# A nanobody against a charged patch on lamprey galectin

This site on a galectin from lamprey (Petromyzontidae) poses a problem of polar chemistry. Acidic side chains, an arginine, a histidine and exposed backbone are spread over strands and loops, with little hydrophobic surface between them. A binder that covers such groups must compensate them for the water they lose.

Target sequence: MGSLEVPYELPVADGVNFGWCLTVRGAILDNPTGFTLNLRTADGNIALHLNPRFQDGDAGRVVVLNSLLGDSWGSEERPGEFPFAAGEPFEVRLRCCEDVFRVEVNDVIPLCDFRHRAEASSITSVHISGDVSLSAVETS

Starting nanobody: QVQLVESGGALVQPGGSLRLSCAASGFTDSIYYLRWYRQAPGKEREWVAGMYADTGSTSYEDSVKGRFTISRDDARNTVYLQMNSLKPEDTAVYYCNVRSREVYWGQGTQVTVSS

The two are predicted to dock like this:
């Protein structure tokens, strides 16, 4: 059984509602620059952009969250922790709560809460790209 | 210099078909998303159809779903919008839009659906 093809897209048929959970499992490639996980809307915008960067200039390794709405990037959120390592497996979980997406990495590391900037029900797909291999992308 | 040039707009009777073209040139960055928008007189510009460049996945605004199809020809660097079963409500200026690192717009092409 092979890994999922990257870039990977998973349609979300009925939108995202309170209680929705996304689980992404995979591994960071060797010598990575970064990866992205986007919750996309139909018009090509992004309700939640999750972008771990292994090299962000002099800042080093940083996780960046943002949105792309009305074709404009919003304000970046940078939670400070960097729970990813080159060549290592990872699990990212996004949980849709009433006012936020709760972002957890490897079950034991709550990374941050990302306040909703677009209606969660407008989300139509999950898109993952960058320097990862993927073994599972699941919703519940 | 990035350029997007639309063509194919015309006057057509209800129920007819048109294919719009958008010739793209001058891109030095990766293209992420290809879109068509439209703007009817007195209304806001609205998204109509889109295609992700990396997966080829397409999406459509509800009122055009099943009637319009976005496609592309990479050899010609051209994006198409096939419009079938046209209605008077489809009358608008249609714009090609490309998102790379930046967002680029074409000049628009007029589609008029009238008997």
């Amino acid at each position: 059984m092979g890994s999922l093809e990257v870039p990977y897209e998973l349609p979300v048929a009925d939108g995202v509602n309170f209680g929705w959970c996304l689980t992404v499992r995979g591994a960071i490639l060797d010598n990575p620059t970064g990866f992205t996980l986007n919750l996309r809307t139909a018009d090509g915008n992004i309700a939640l952009h999750l972008n771990p960067r292994f090299q962000d200039g002099d800042a080093g390794r940083v996780v960046v969250l943002n949105s792309l709405l009305g074709d404009s990037w919003g304000s970046e959120e940078r939670p400070g922790e960097f729970p990813f390592a080159a060549g290592e497996p990872f699990e990212v979980r996004l949980r849709c709560c009433e006012d936020v997406f709760r972002v957890e990495v490897n079950d034991v590391i709550p990374l941050c809460d990302f306040r909703h900037r677009a209606e969660a029900s407008s989300i139509t797909s999950v898109h993952i790209s960058g320097d990862v291999s993927l073994s599972a992308v699941e919703t519940s | 210099q990035v350029q997007l040039v639309e063509s194919g707009g015309a006057l057509v009777q209800p129920g007819g078909s048109l294919r719009l073209s958008c010739a793209a040139s001058g891109f030095t960055d990766s293209i992420y998303y290809l879109r068509w928008y439209r703007q009817a007189p007195g209304k806001e510009r609205e998204w109509v159809a889109g295609m992700y460049a990396d997966t080829g996945s397409t999406s459509y605004e509800d009122s055009v779903k099943g009637r319009f199809t976005i496609s592309r020809d990479d050899a010609r660097n051209t994006v198409y919008l096939q419009m079938n079963s046209l209605k008077p409500e489809d009358t608008a200026v249609y714009y090609c839009n490309v998102r790379s690192r930046e967002v680029y717009w074409g000049q628009g092409t007029q589609v008029t659906v009238s008997s």

The structures and binding outcomes here are all computed predictions, with no measurements behind them. Numbering runs sequentially along each chain and follows no antibody scheme.

In the starting model, the binder's Tyr33, Arg35, Trp47 and Ser59 gather around the target's Ala42–Gly44 segment. CDR2 also meets target Pro7, Glu9, Arg40 and His127, while CDR3 reaches Gly44, Leu68 and Asp71. Each trial is made from the best design so far and judged against it.

## CDR1 and the target's acidic loops

Trial 1 introduces Tyr32→Glu and Tyr33→Phe in CDR1, and predicted binding improves greatly over the start. Position 32 has no steady target contact before or after. Phe33 gives up the tyrosine's hydrogen bond to the backbone of target Ala42 but still lies against Asp43 and Gly44, and binder Tyr52 gains a hydrogen bond to target Arg40. The hydroxyl therefore seems dispensable, although neither mutation can be credited alone. Both are carried forward.

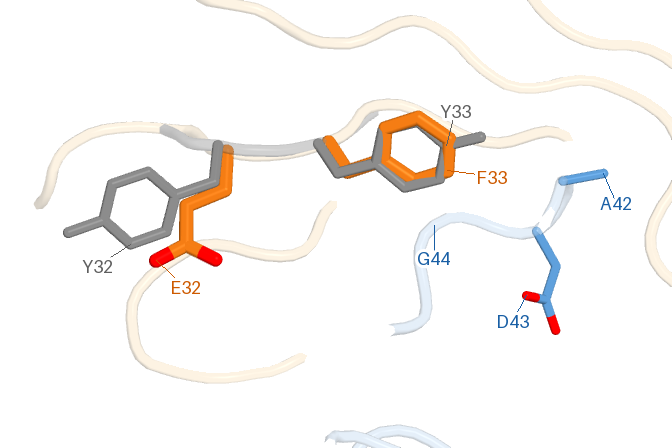
Tyr33→Phe and Tyr32→Glu, with old side chains in gray, new ones in orange, and target Ala42, Asp43 and Gly44 in blue. Throughout, dashed lines are the polar contacts of just the one model drawn; the text counts only contacts that most of the models share.

In trial 2, Arg35→Asn in CDR1 is predicted to make the nanobody bind far worse. The arginine donates a hydrogen bond to the backbone of target Asp43 and forms a salt bridge with Asp71; with asparagine, the binder cannot be placed reliably. A short, neutral amide presumably lacks both the reach and the charge to link these loops.

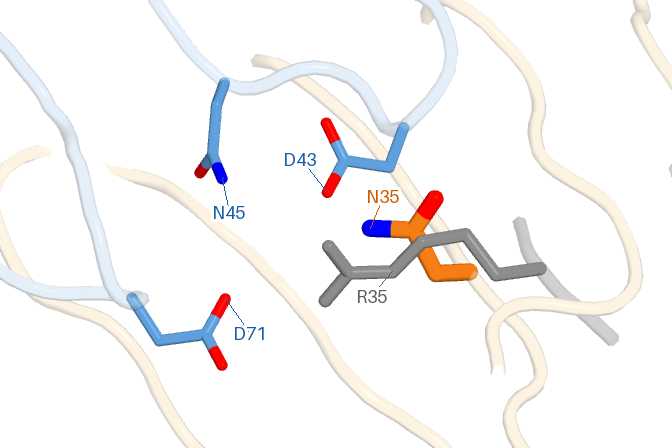
Arg35→Asn, with target Asp43, Asn45 and Asp71.

Modelled affinity after trial 3, Glu32→Gly in CDR1 with Val103→Ser in CDR3, decreases. Position 32 still has no lasting partner, while Ser103 only grazes target Asp71, against which the valine rests. Lost packing could explain this, as could a more flexible CDR1, and the trial does not separate them.

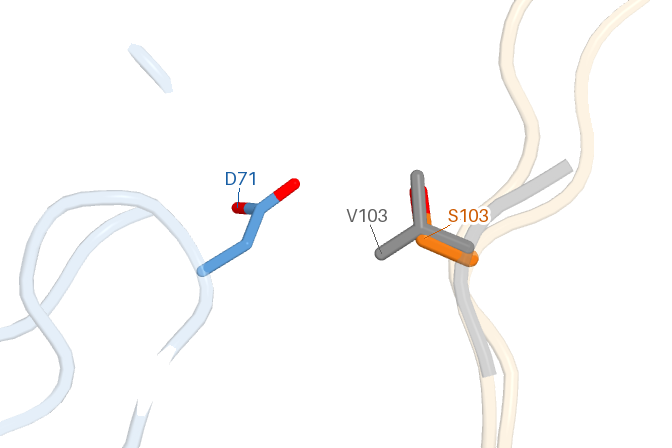
Val103→Ser, with target Asp71.

## CDR2 and the target's strands

As I read the prediction, trial 4, Thr55→Val with Ser57→Asp, is a large loss for binding. Both original residues hydrogen-bond to target Glu9, and Thr55 also sits against Pro7. The variant has no dependable binding geometry. Valine keeps threonine's shape without its hydroxyl, and aspartate brings a negative charge toward Glu9, so both are plausibly poor partners for that carboxylate.

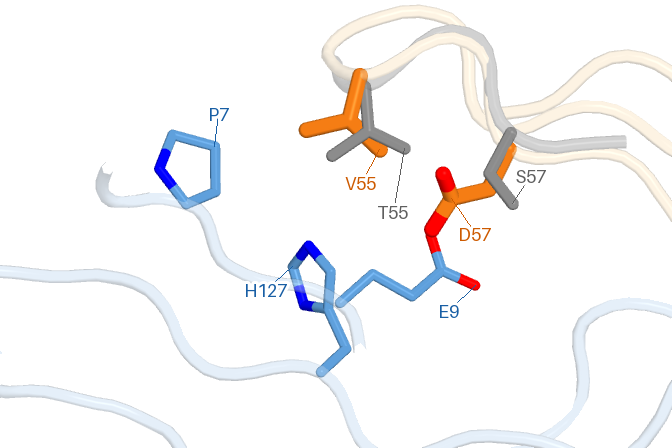
Thr55→Val and Ser57→Asp laid onto the earlier design's pose, with target Pro7, Glu9 and His127.

Trial 5 brings Asp54→Gly and Ser57→Ala; relative to the best design so far, computed binding deteriorates sharply. Asp54 leans on target Pro7 and hydrogen-bonds to His127, whereas glycine holds no steady contact. Ala57 merely brushes target Glu9 in place of the serine's hydrogen bond. Trimming both side chains probably leaves this polar surface short of partners, though each one's share is unknown.

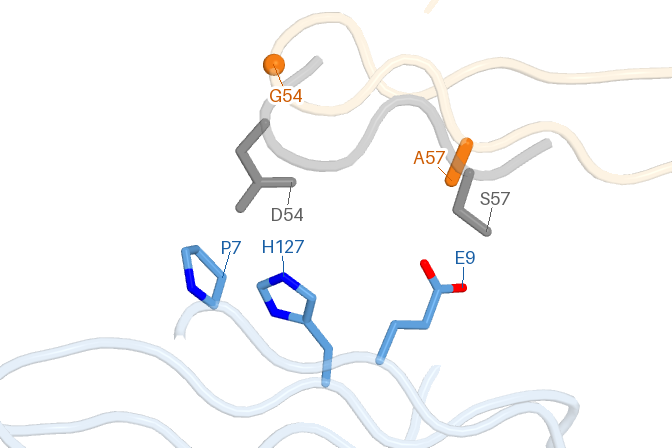
Asp54→Gly and Ser57→Ala, with target Pro7, Glu9 and His127.

In trial 6, Tyr52→Glu and Asp54→Tyr are expected to make the nanobody bind much worse. Beforehand, Tyr52 lies against target Arg40 and hydrogen-bonds to it, and Asp54 engages target Pro7 and His127. Afterward, no trustworthy complex emerges. Glutamate looks a natural partner for Arg40, but target Glu9 is also in the neighborhood, and a tyrosine may be too large at 54. Either mutation could be responsible.

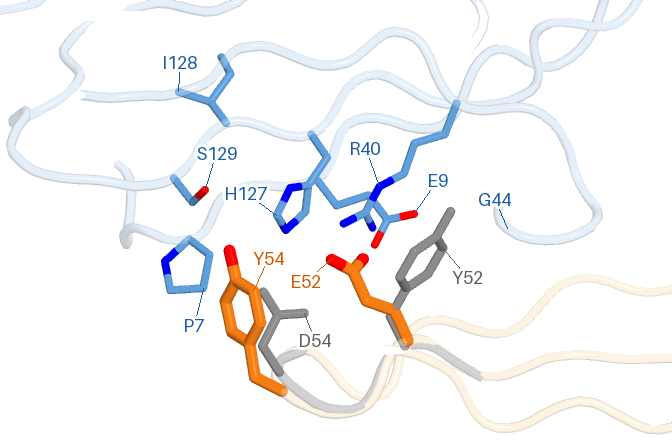
Tyr52→Glu and Asp54→Tyr overlaid on the earlier pose, with target residues including Pro7, Glu9, Arg40 and His127.

## CDR3 beside target Leu68 and Asp71

Predicted affinity following Arg99→Ile, trial 7, falls steeply. In the best design so far, this CDR3 arginine hydrogen-bonds to the backbone of target Gly44, lies along Leu68 and pairs with the charge of Asp71. The isoleucine variant's placement is uncertain. Isoleucine might suit the leucine, but it can replace neither polar interaction, which suggests that hydrophobic contact is not enough here.

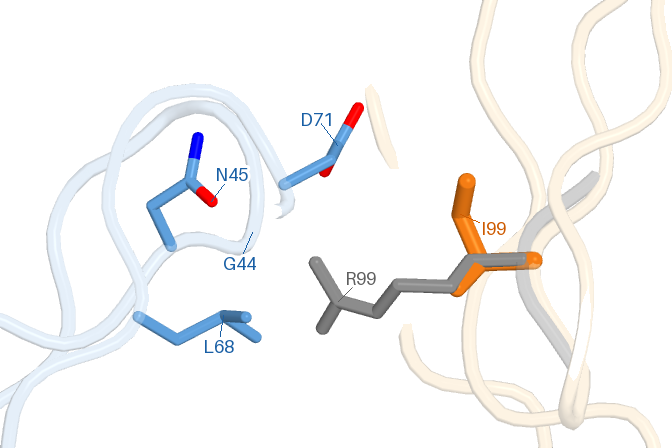
Arg99→Ile overlaid on the earlier pose, with target Gly44, Asn45, Leu68 and Asp71.

## Around the carboxylates of target Glu9 and Asp71

To my eye, trial 8, Ser57→Asp alone, is a major loss for modelled binding. Serine donates a hydrogen bond to target Glu9, while the aspartate variant finds no convincing orientation. Repulsion between neighboring carboxylates is the likely cause. This mutation could account for trial 4 by itself, so the effect of Thr55→Val remains open.

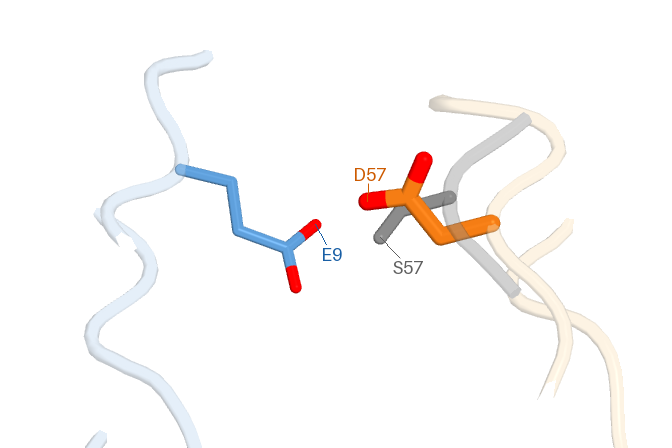
Ser57→Asp, with target Glu9.

Trial 9 combines Ser57→His in CDR2 with Val103→Tyr in CDR3, and predicted binding deteriorates badly. Rings replace the small side chains that meet target Glu9 and Asp71, respectively, and the resulting complex is too uncertain to read contacts from. I suspect crowding, but cannot say at which position.

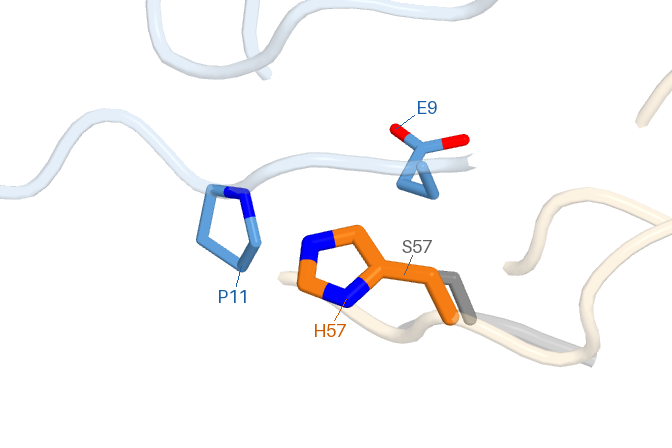
Ser57→His, with target Glu9 and Pro11.

In trial 10, Arg35→His in CDR1 makes the modelled nanobody bind far worse. As with asparagine, no reliable arrangement replaces the arginine's hold on the target's Asp43 backbone and Asp71 carboxylate. Histidine can donate a hydrogen bond, but it is shorter and mostly neutral. Both substitutions thus point to a need for length and positive charge.

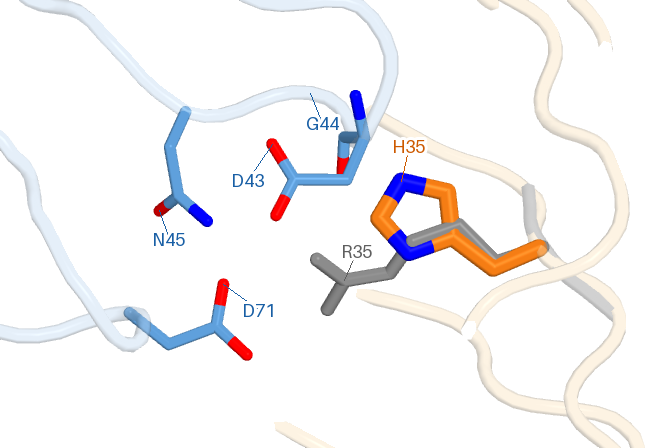
Arg35→His overlaid on the earlier pose, with target Asp43, Gly44, Asn45 and Asp71.

Computed affinity after trial 11, Thr55→Lys with Ser57→Pro in CDR2, decreases. Lysine might have paired with target Glu9, yet it makes no steady contact, forfeiting the threonine's contacts with Glu9 and Pro7. Pro57 rests against Glu9 but cannot donate a hydrogen bond, and binder Tyr52 loses its hydrogen bond to target Arg40. These losses may all contribute; an opposite charge nearby does not guarantee a salt bridge.

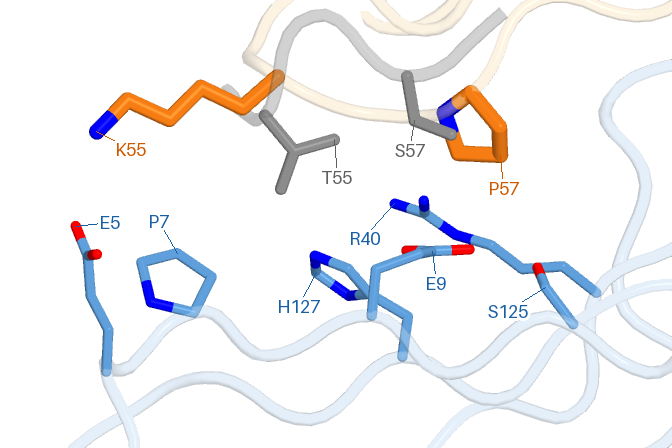
Ser57→Pro and Thr55→Lys, with target residues including Pro7, Glu9, Arg40 and His127.

## The surface around target Arg40

The way I see it, trial 12, Tyr52→Gly in CDR2, is a large gain for predicted binding. The tyrosine's hydrogen bond and packing with target Arg40 give way to a glancing contact. However, binder Phe33 now lies against Arg40, and Thr55 and Ser57 settle against target Glu9, although Ser57 loses its hydrogen bond there. I infer that removing the ring lets its neighbors fit more closely, which outweighs the contacts given up. Gly52 is carried forward with Glu32 and Phe33.

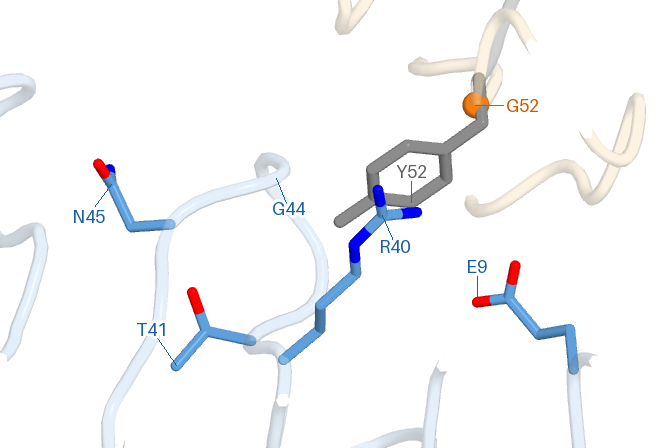
Tyr52→Gly, with target Glu9, Arg40, Thr41, Gly44 and Asn45.

Trial 13 introduces Gly52→Arg; against the new best design so far, modelled binding deteriorates severely. Glycine scarcely meets target Arg40, and with arginine the binder has no well-defined position. The mutation restores bulk and puts a positive charge near another, and either could disrupt the fit.

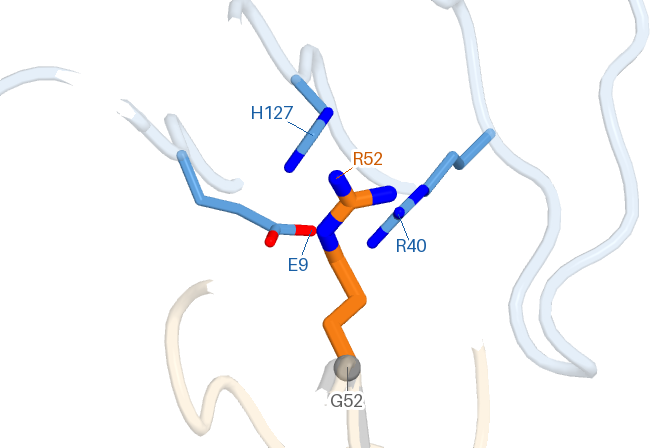
Gly52→Arg overlaid on the earlier pose, with target Glu9, Arg40 and His127.

In trial 14, Phe33→Val in CDR1 is predicted to make the nanobody bind much worse. The phenyl ring spans target Arg40, Asp43 and Gly44, whereas valine reaches only Gly44. Binder Ser57 regains its hydrogen bond to target Glu9, and binder Arg99 gains one to target Asn45, but these do not compensate. Broad coverage by a flat ring appears to be worth more.

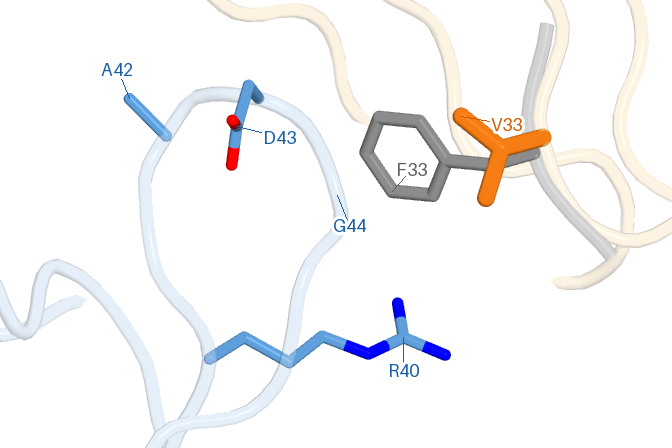
Phe33→Val, with target Arg40, Ala42, Asp43 and Gly44.

Expected affinity following trial 15, Phe33→Ile with Thr55→Ile, drops greatly. Like valine, Ile33 retains only target Gly44. Ile55 touches target Tyr8 as well as Pro7 and Glu9, but lacks the threonine's hydrogen bond to Glu9. Binder Ser57 trades packing against Glu9 for a hydrogen bond, and Arg99 again bonds to target Asn45. The resemblance to trial 14 suggests that losing the ring is enough to explain the drop, leaving the effect of Ile55 unresolved.

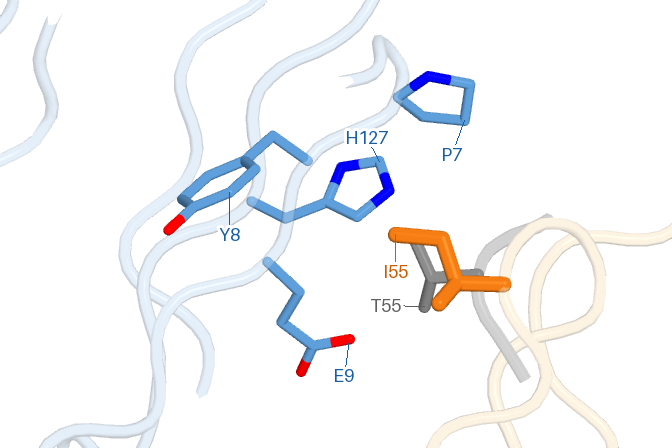
Thr55→Ile, with target Pro7, Tyr8, Glu9 and His127.

## The whole interface

The best design overall comes from trial 12. It carries Tyr32→Glu, Tyr33→Phe and Tyr52→Gly, is predicted to bind far better than the start, and has a confidently modelled interface.

Final sequence: QVQLVESGGALVQPGGSLRLSCAASGFTDSIEFLRWYRQAPGKEREWVAGMGADTGSTSYEDSVKGRFTISRDDARNTVYLQMNSLKPEDTAVYYCNVRSREVYWGQGTQVTVSS

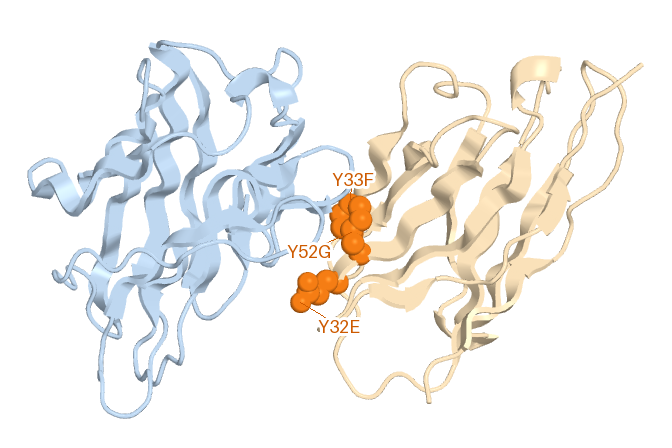
The whole final complex, with the target in pale blue, the binder in pale orange and the side chains that differ from the start as orange spheres.

The predictions favor long, positive side chains at binder positions 35 and 99, where arginines link the target's Asp43–Gly44 backbone to Asp71. They also favor an aromatic ring at 33 together with glycine at 52, which appears to let that ring reach target Arg40. Single mutations support each of these choices.

The case for binder Asp54 against target His127, Thr55 against Glu9 and Val103 against Asp71 rests on paired mutations and is less certain, as is any role for binder Glu32. Small, neutral serine is preferred at 57, though its hydrogen bond seems dispensable. Binder Trp47 and Ser59 contact the target's Ala42 loop but are untested.

On these predictions, the changes to avoid are short, neutral replacements for either arginine, an acid at 57, a branched aliphatic residue at 33, and bulk at 52, especially with a positive charge. Even on this polar surface, the models favor close fit and matched charges over simply adding hydrogen bonds.